# Editing a minibinder against an archaeal HypC/HybG/HupF chaperone

The surface this binder covers has two parts: strands and loops rich in nonpolar side chains, and a helical stretch that mixes nonpolar and charged ones. It belongs to an archaeal hydrogenase formation chaperone of the HypC/HybG/HupF family. The 93-residue minibinder lays its third and fourth helices across it.

Target sequence: MCVAYPGKVIEINGEFAKVDFGGTVKDNVLISLVNAKVGDYVLVHAGYAIQIVDEEEARKTIELWEEMTKELDEEQKRRDLYEAIGGKGE

Starting binder: PSLEELRRRMEATSDAREAIRLLKIGLREFERLASSRPAIAAFIVERHEREIRRLEEIAAQGEPKKERFARMMAIGTLEMLMIALELIRAQDQ

Here is the predicted structure of the unmutated complex.
Amino acid sequence: MCVAYPGKVIEINGEFAKVDFGGTVKDNVLISLVNAKVGDYVLVHAGYAIQIVDEEEARKTIELWEEMTKELDEEQKRRDLYEAIGGKGE
Amino acid sequence: PSLEELRRRMEATSDAREAIRLLKIGLREFERLASSRPAIAAFIVERHEREIRRLEEIAAQGEPKKERFARMMAIGTLEMLMIALELIRAQDQ
């Protein structure tokens, strides 16, 4: 089961990156474990990137995430997404 | 116990609270094994300590589907720690 969420790298500063998760942007994603470049999609879990993926895999991962959370209410779903990507003021 | 053994134990139980307990053990073991990169390890550990508190809150709500979700997230989190450790070790080579 994939618990990581995909985002597009929009800026890299040293070991950290600004990543866009479909309208939610996080500034302090640890990117240094992977060899990502600006424009790459990365799977992020708890504020760190673990894998570079292409756009098709990113879409499939989002679909799996939606299926996994479909029985939760929208507030719970937003909170769970934020935790998965390292959300709280990151 | 190794992270792989912990993952197997987590898969063997249907109890979300037990899966979370095993995840906590795995997080400590990850921290020990990732000691070559202590700043990265600390970053990852701190993030997962927050996640664990959230999973405990979800599991405590007493709803079967939320408990199943929390269990699945705990197992997935351990798998991510195993990947992170592999990535750290590859950089040490």

All structures and effects on binding here are computed predictions, not measurements. Each trial edits the incumbent, the best design so far. Target residues are marked as such, and all others belong to the binder.

## 1. I44->V

I44, in helix 3, rests against target Y48. Shortening it to valine tends to leave predicted binding alone, and the starting design stays the incumbent. V44 still reaches the tyrosine, so the missing methyl group seems dispensable, although I83 loses touch with target I50.

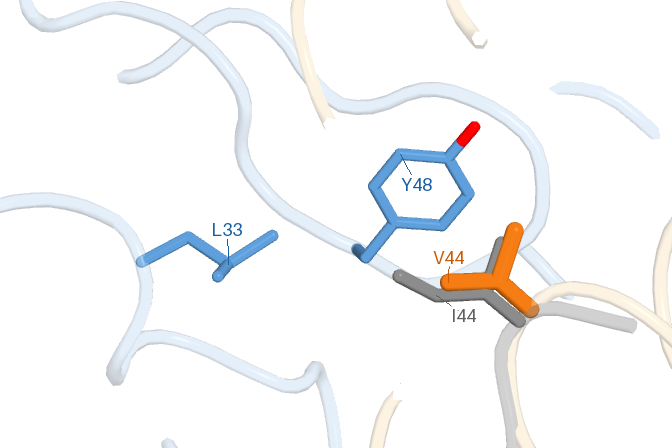
I44->V beside target L33 and Y48, with the old side chain in gray, the new one in orange and target residues in blue. In every panel, a dashed line is a polar contact in that particular model; the text follows the consensus of the predictions, so the two can differ.

## 2. A84->M + L87->R

In helix 4, A84 grazes target L33 and Y48, while L87 sits against target L33 and I50. The predicted change in binding is a decrease, and the pair is dropped. The variant cannot be placed reliably on the target, so no contacts explain the result. Crowding or a charge on a nonpolar patch could be responsible.

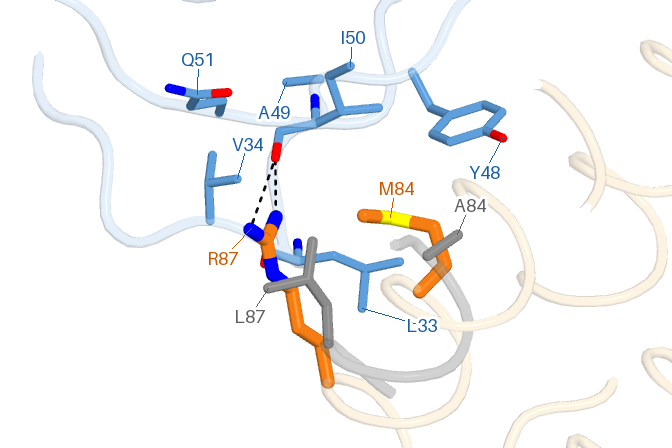
A84->M + L87->R with target L33, V34, Y48, A49, I50 and Q51.

## 3. I83->L

I83, in helix 4, touches the strand residue I50 of the target. The I83->L variant shows essentially unchanged predicted binding and is not kept. Leucine meets the same partner, suggesting that either branching pattern serves this nonpolar contact.

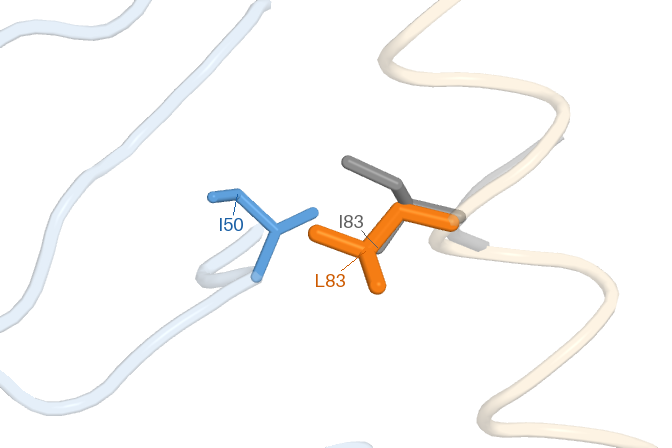
I83->L beside target I50.

## 4. I58->L

I58, in helix 3, only brushes target Q76 and D80. With leucine there, modelled binding rises, and this variant becomes the incumbent. L58 settles against target Q76. Branching farther from the backbone probably helps it reach the target helix, and leucine also generally suits helices better than isoleucine does.

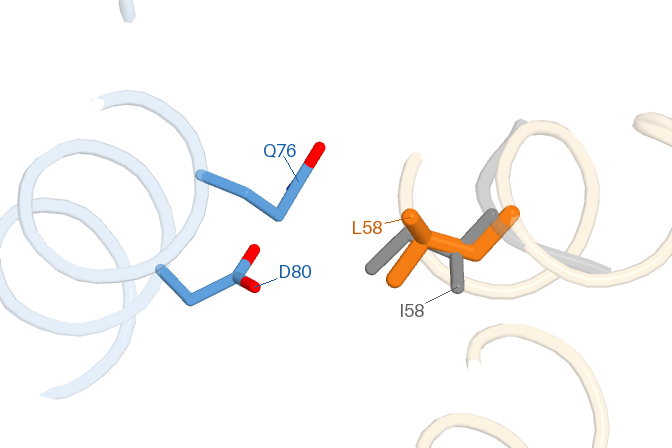
I58->L with target Q76 and D80.

## 5. F69->E

F69, in helix 4, lies against target M68, T69, L72 and D80. Compared with the incumbent, the binder carrying F69->E shows about the same predicted affinity, so F69 stays.

E69 gives up the ring's packing and puts a negative charge near target D80. M72 and M73 lose contacts too, while I44 gains one with target L30. These mostly unfavorable changes do not explain the even result.

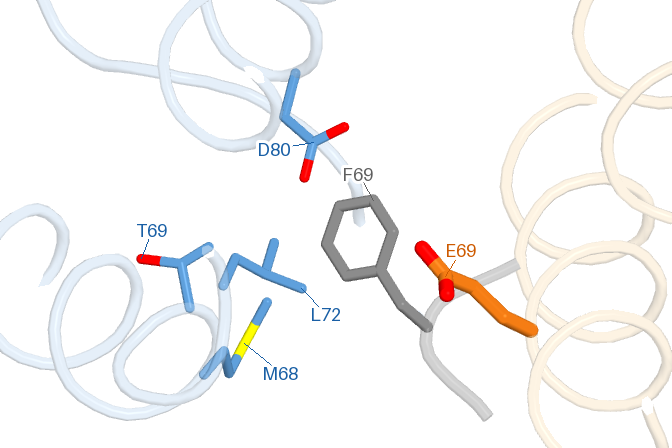
F69->E with target M68, T69, L72 and D80.

## 6. G76->Q

G76, in helix 4, makes only glancing contact with target M1 and V3. Computed binding after G76->Q is weaker, and glycine stays.

The glutamine lies along target M1, C2 and V3 and hydrogen-bonds to their backbone. R47 gains a hydrogen bond to the backbone of target G86, but M73 leaves target W65 and R50 leaves target K88. Making room for a side chain beside the target's N-terminus may cost more than the new bonds return.

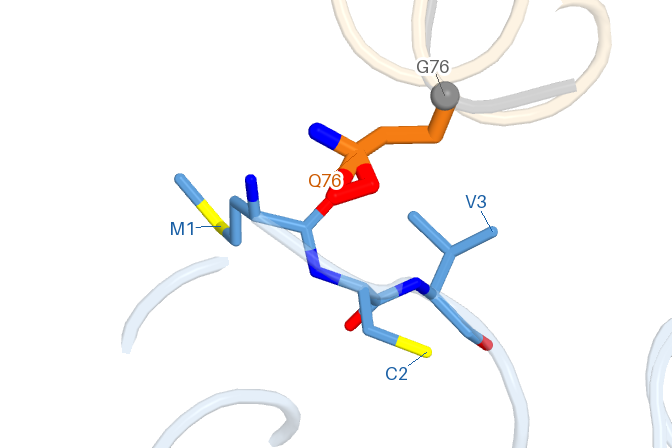
G76->Q with target M1, C2 and V3.

## 7. R54->K

R54, in helix 3, forms a salt bridge with target D80, hydrogen-bonds to target Q76, and touches target E83 and the like-charged target R79. Lysine here tends to leave predicted binding where it is, and the incumbent stands.

K54 keeps only the contact with target E83. Elsewhere, E51 gains a hydrogen bond to target H45 and R50 loses target K88. The new bond and reduced repulsion may offset the losses.

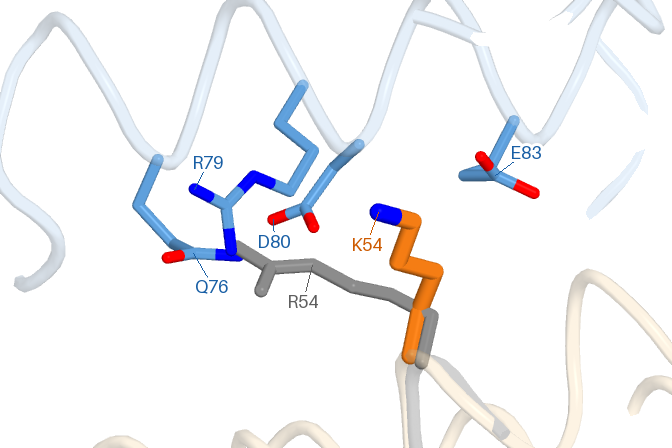
R54->K with target Q76, R79, D80 and E83.

## 8. L58->A + L87->I

L58 leans on target Q76, and L87 on target L33 and I50. The computed effect on binding is a decrease, so both leucines stay.

A58 has no lasting contact with the target. I87 keeps both partners, but Q91 slips from target L33 and F69 from target M68. A cost from shortening residue 58 would agree with trial 4, though the two edits cannot be separated.

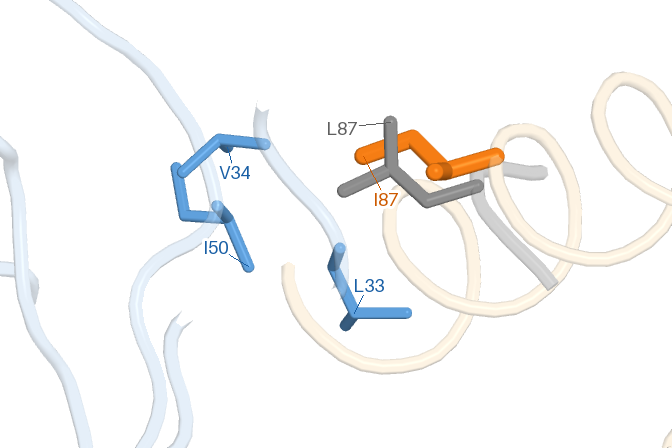
L87->I with target L33, V34 and I50.

## 9. I44->Y

I44 sits against Y48 on a target strand. The I44->Y variant shows far poorer predicted binding and is set aside. No dependable pose emerges from which to read contacts. Since valine is tolerated, a reasonable inference is that this site fits a compact aliphatic group but not a large ring with a polar tip.

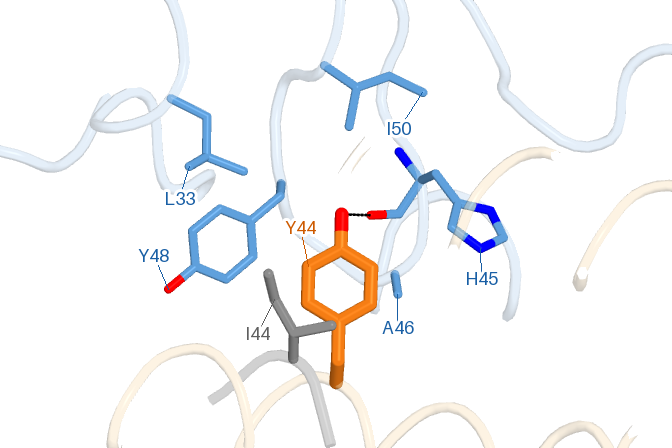
I44->Y with target L33, H45, A46, Y48 and I50.

## 10. M73->H + L87->N

In helix 4, M73 contacts target V3 and W65, and L87 covers target L33 and I50. With both replaced, modelled binding drops, and neither edit is kept.

H73 retains only target V3. N87 still touches target L33 but trades packing against target I50 for a hydrogen bond to its backbone. R47, R50 and F69 also lose contacts. Polar groups probably cover these nonpolar patches poorly, though either edit could account for the drop.

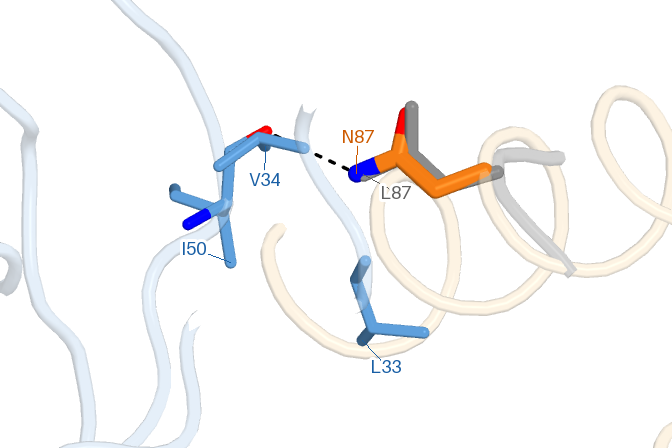
L87->N with target L33, V34 and I50.

## 11. R68->N + T77->H

In helix 4, R68 forms a salt bridge with target E71, and T77 lightly touches target V3 and H45. Relative to the incumbent, this binder shows a loss of predicted affinity and is dropped.

N68 makes no stable contact. H77 presses against target H45, and both it and H48 hydrogen-bond to that residue, while E51 comes near the like-charged target E83. The lost salt bridge and added repulsion may outweigh the new bonds, but neither edit is tested alone.

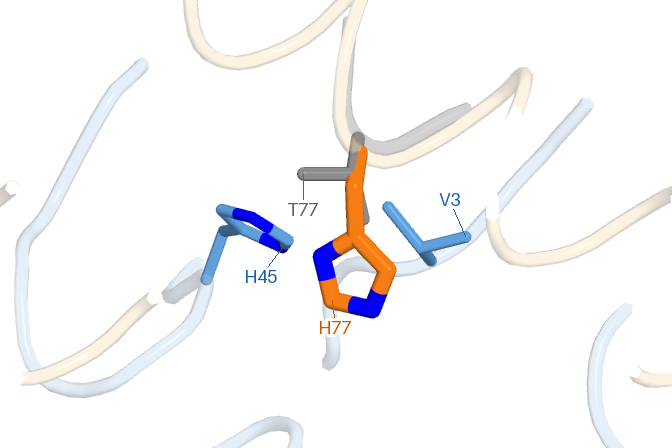
T77->H with target V3 and H45.

## 12. L87->F

L87 spans target L33 and I50. Predicted binding after L87->F is much weaker, so leucine stays. The ring touches target L33 and V34 but not target I50. I83 also loses target I50, and Q91 loses target L33. Being nonpolar is apparently not enough here, as a bulky, rigid ring seems to unseat its neighbors.

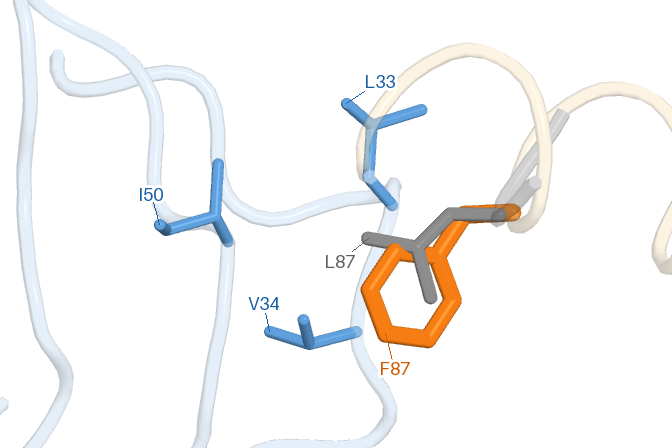
L87->F with target L33, V34 and I50.

## 13. R47->G + L78->N

R47, in helix 3, rests on target A46, while L78, in helix 4, has no consistent target partner. Together the edits are predicted to improve binding greatly, and both pass into the new incumbent.

G47 merely skims target A46, and N78 still has no regular partner. H48 now reaches target A46, and E51 hydrogen-bonds to target H45. Removing the long arginine may let helix 3 settle against the target, but an indirect effect of N78 cannot be excluded.

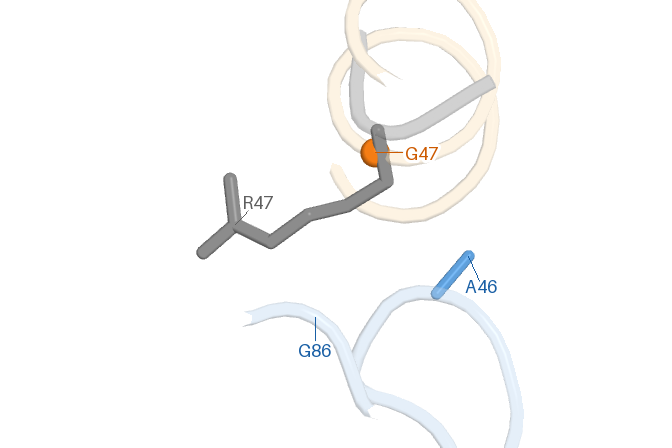
R47->G with target A46 and G86.

## 14. F69->K

F69 now contacts target W65, M68, T69, L72 and D80. The predicted change in binding with lysine is negligible, and the incumbent stands.

K69 forms a salt bridge with target D80, while R54 loses its own bridge to that residue and E57 loses one to target R79. Phenylalanine, glutamate and lysine all fare similarly, so this position seems to matter less than its contacts suggest.

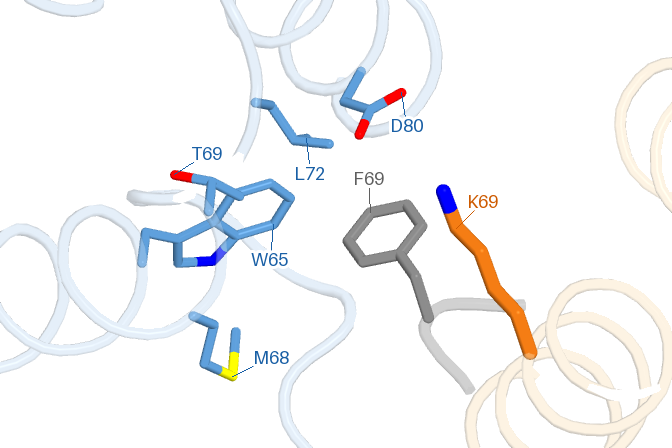
F69->K with target W65, M68, T69, L72 and D80.

## 15. H48->T

H48, in helix 3, lies against target A46 and Y48 and hydrogen-bonds to the tyrosine. The H48->T variant shows better predicted binding and becomes the incumbent.

T48 hardly reaches either residue, and M80 gains contact with target V3. I40 and Q91 lose packing against target L33, and E51 loses its hydrogen bond to target H45. The contacts do not readily explain the gain, though a smaller side chain may relieve crowding.

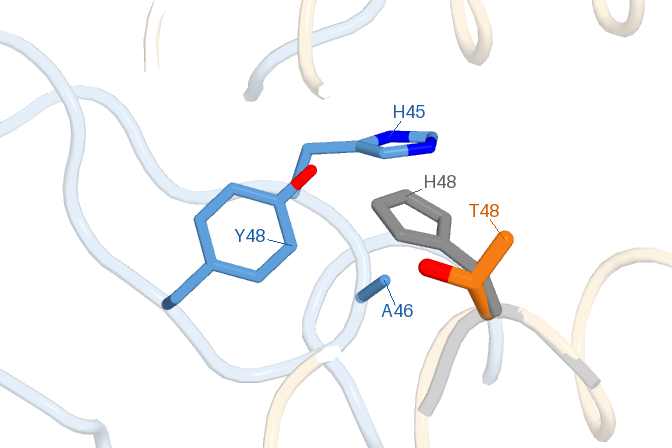
H48->T with target H45, A46 and Y48.

## 16. R54->F + M72->F

R54 forms a salt bridge with target D80 and touches target E83. M72, in helix 4, meets target M1 and M68. With phenylalanine at both sites, modelled binding holds about steady, and the pair is not kept.

F54 lies across target R79, D80 and E83, and F72 adds target V3 to its partners. R37 gains a salt bridge to target E15, while K65 and R68 lose their bonds to target E71. Gains and losses plausibly cancel.

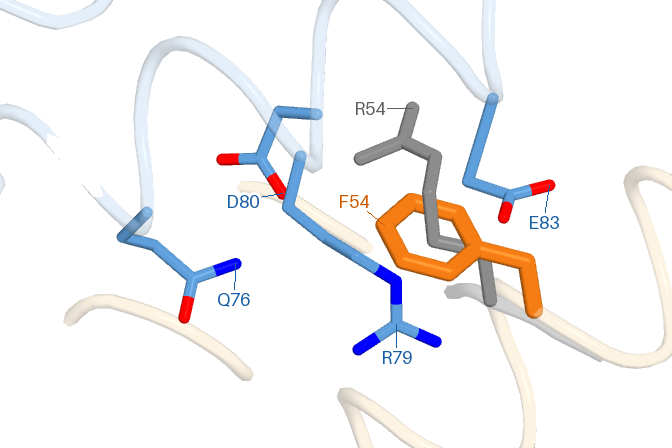
R54->F with target Q76, R79, D80 and E83.

## 17. F43->Y

F43, in helix 3, nestles against target F16, L30 and G47. Compared with the incumbent, the binder carrying F43->Y shows no clear change in expected affinity, so F43 stays. Y43 keeps target F16 and L30 and hydrogen-bonds to the backbone of target N28. That bond may only repay the cost of taking the hydroxyl out of water.

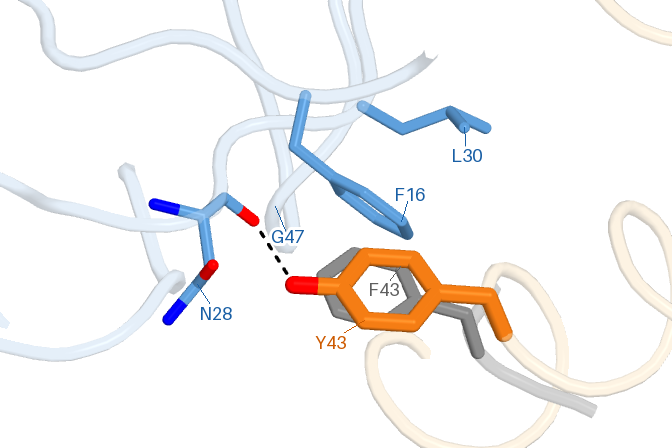
F43->Y with target F16, N28, L30 and G47.

## 18. K66->M

K66, in helix 4, just grazes target L72 and Q76. Computed binding after K66->M is about the same, and the edit is not carried forward. M66 makes a nonpolar contact with target L72, perhaps too peripheral to matter.

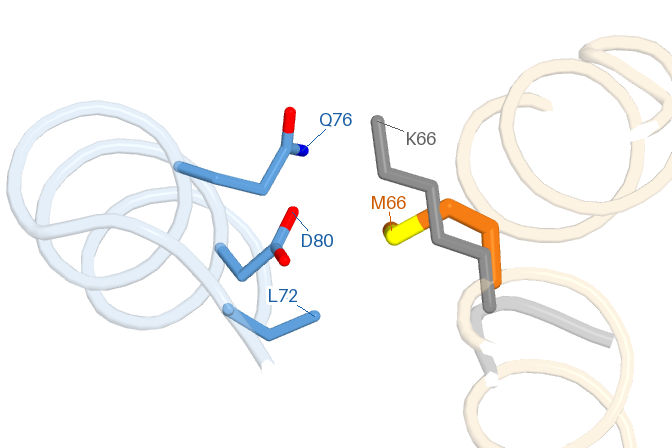
K66->M with target L72, Q76 and D80.

## 19. T48->W + M73->L

T48 sits lightly on target A46 and Y48, and M73 contacts target V3 and W65. This pair is predicted to worsen binding sharply, and the incumbent stands. The pose is too uncertain to yield contacts. Crowding by tryptophan would fit the preference for threonine over histidine, but L73 may contribute too.

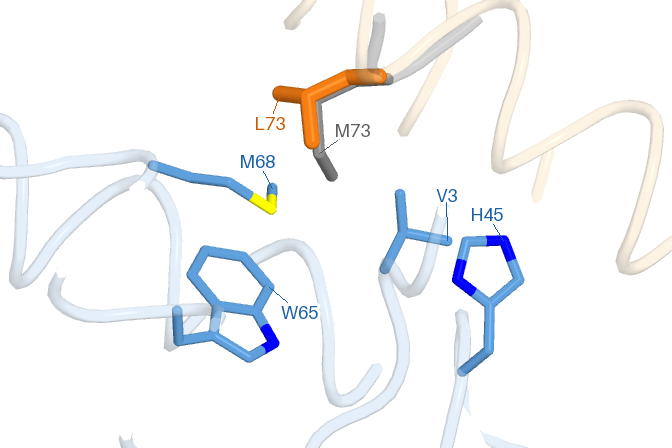
M73->L with target V3, H45, W65 and M68.

## The final design

The best design overall is the incumbent from trial 15. It carries I58->L + R47->G + L78->N + H48->T, has a confidently modelled interface, and is predicted to bind far better than the start.

Final binder: PSLEELRRRMEATSDAREAIRLLKIGLREFERLASSRPAIAAFIVEGTEREIRRLEELAAQGEPKKERFARMMAIGTNEMLMIALELIRAQDQ

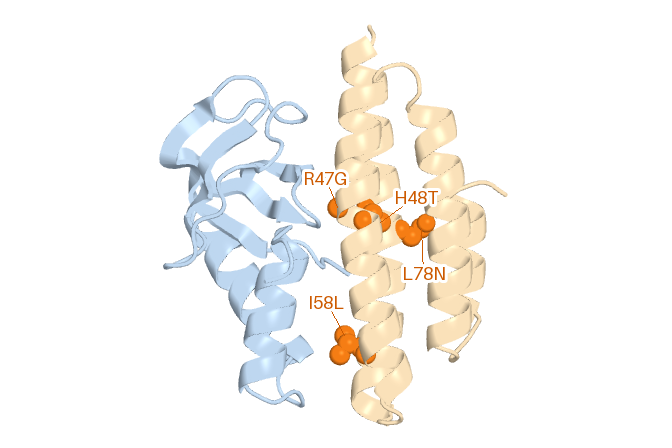
The whole final complex, with the target in pale blue, the binder in pale orange and side chains that differ from the start as orange spheres.

## What this target wants from a binder

Over the target's strands and loops, the predictions favor nonpolar side chains of closely matched size. That means isoleucine or valine at 44 against target Y48, leucine at 87 across target L33 and I50, and isoleucine or leucine at 83. Phenylalanine or tyrosine at 43 covers target F16 and L30. M73 and M80 extend the modelled packing to target V3, though neither is tested alone.

The predictions also favor small residues where the chains approach closely: threonine at 48, glycine at 76, and glycine at 47, which is supported only together with N78. Along the target's helical stretch they favor leucine at 58, while 54, 66 and 69 tolerate the replacements tried. R68 pairs with target E71 and may be worth keeping.

The changes predicted to be worth avoiding are aromatic rings at 44 or 87 and glutamine at 76. Paired edits also caution, less firmly, against bulk at 48 and polar groups at 73 or 87. Overall, the predictions favor a good fit over extra hydrogen bonds.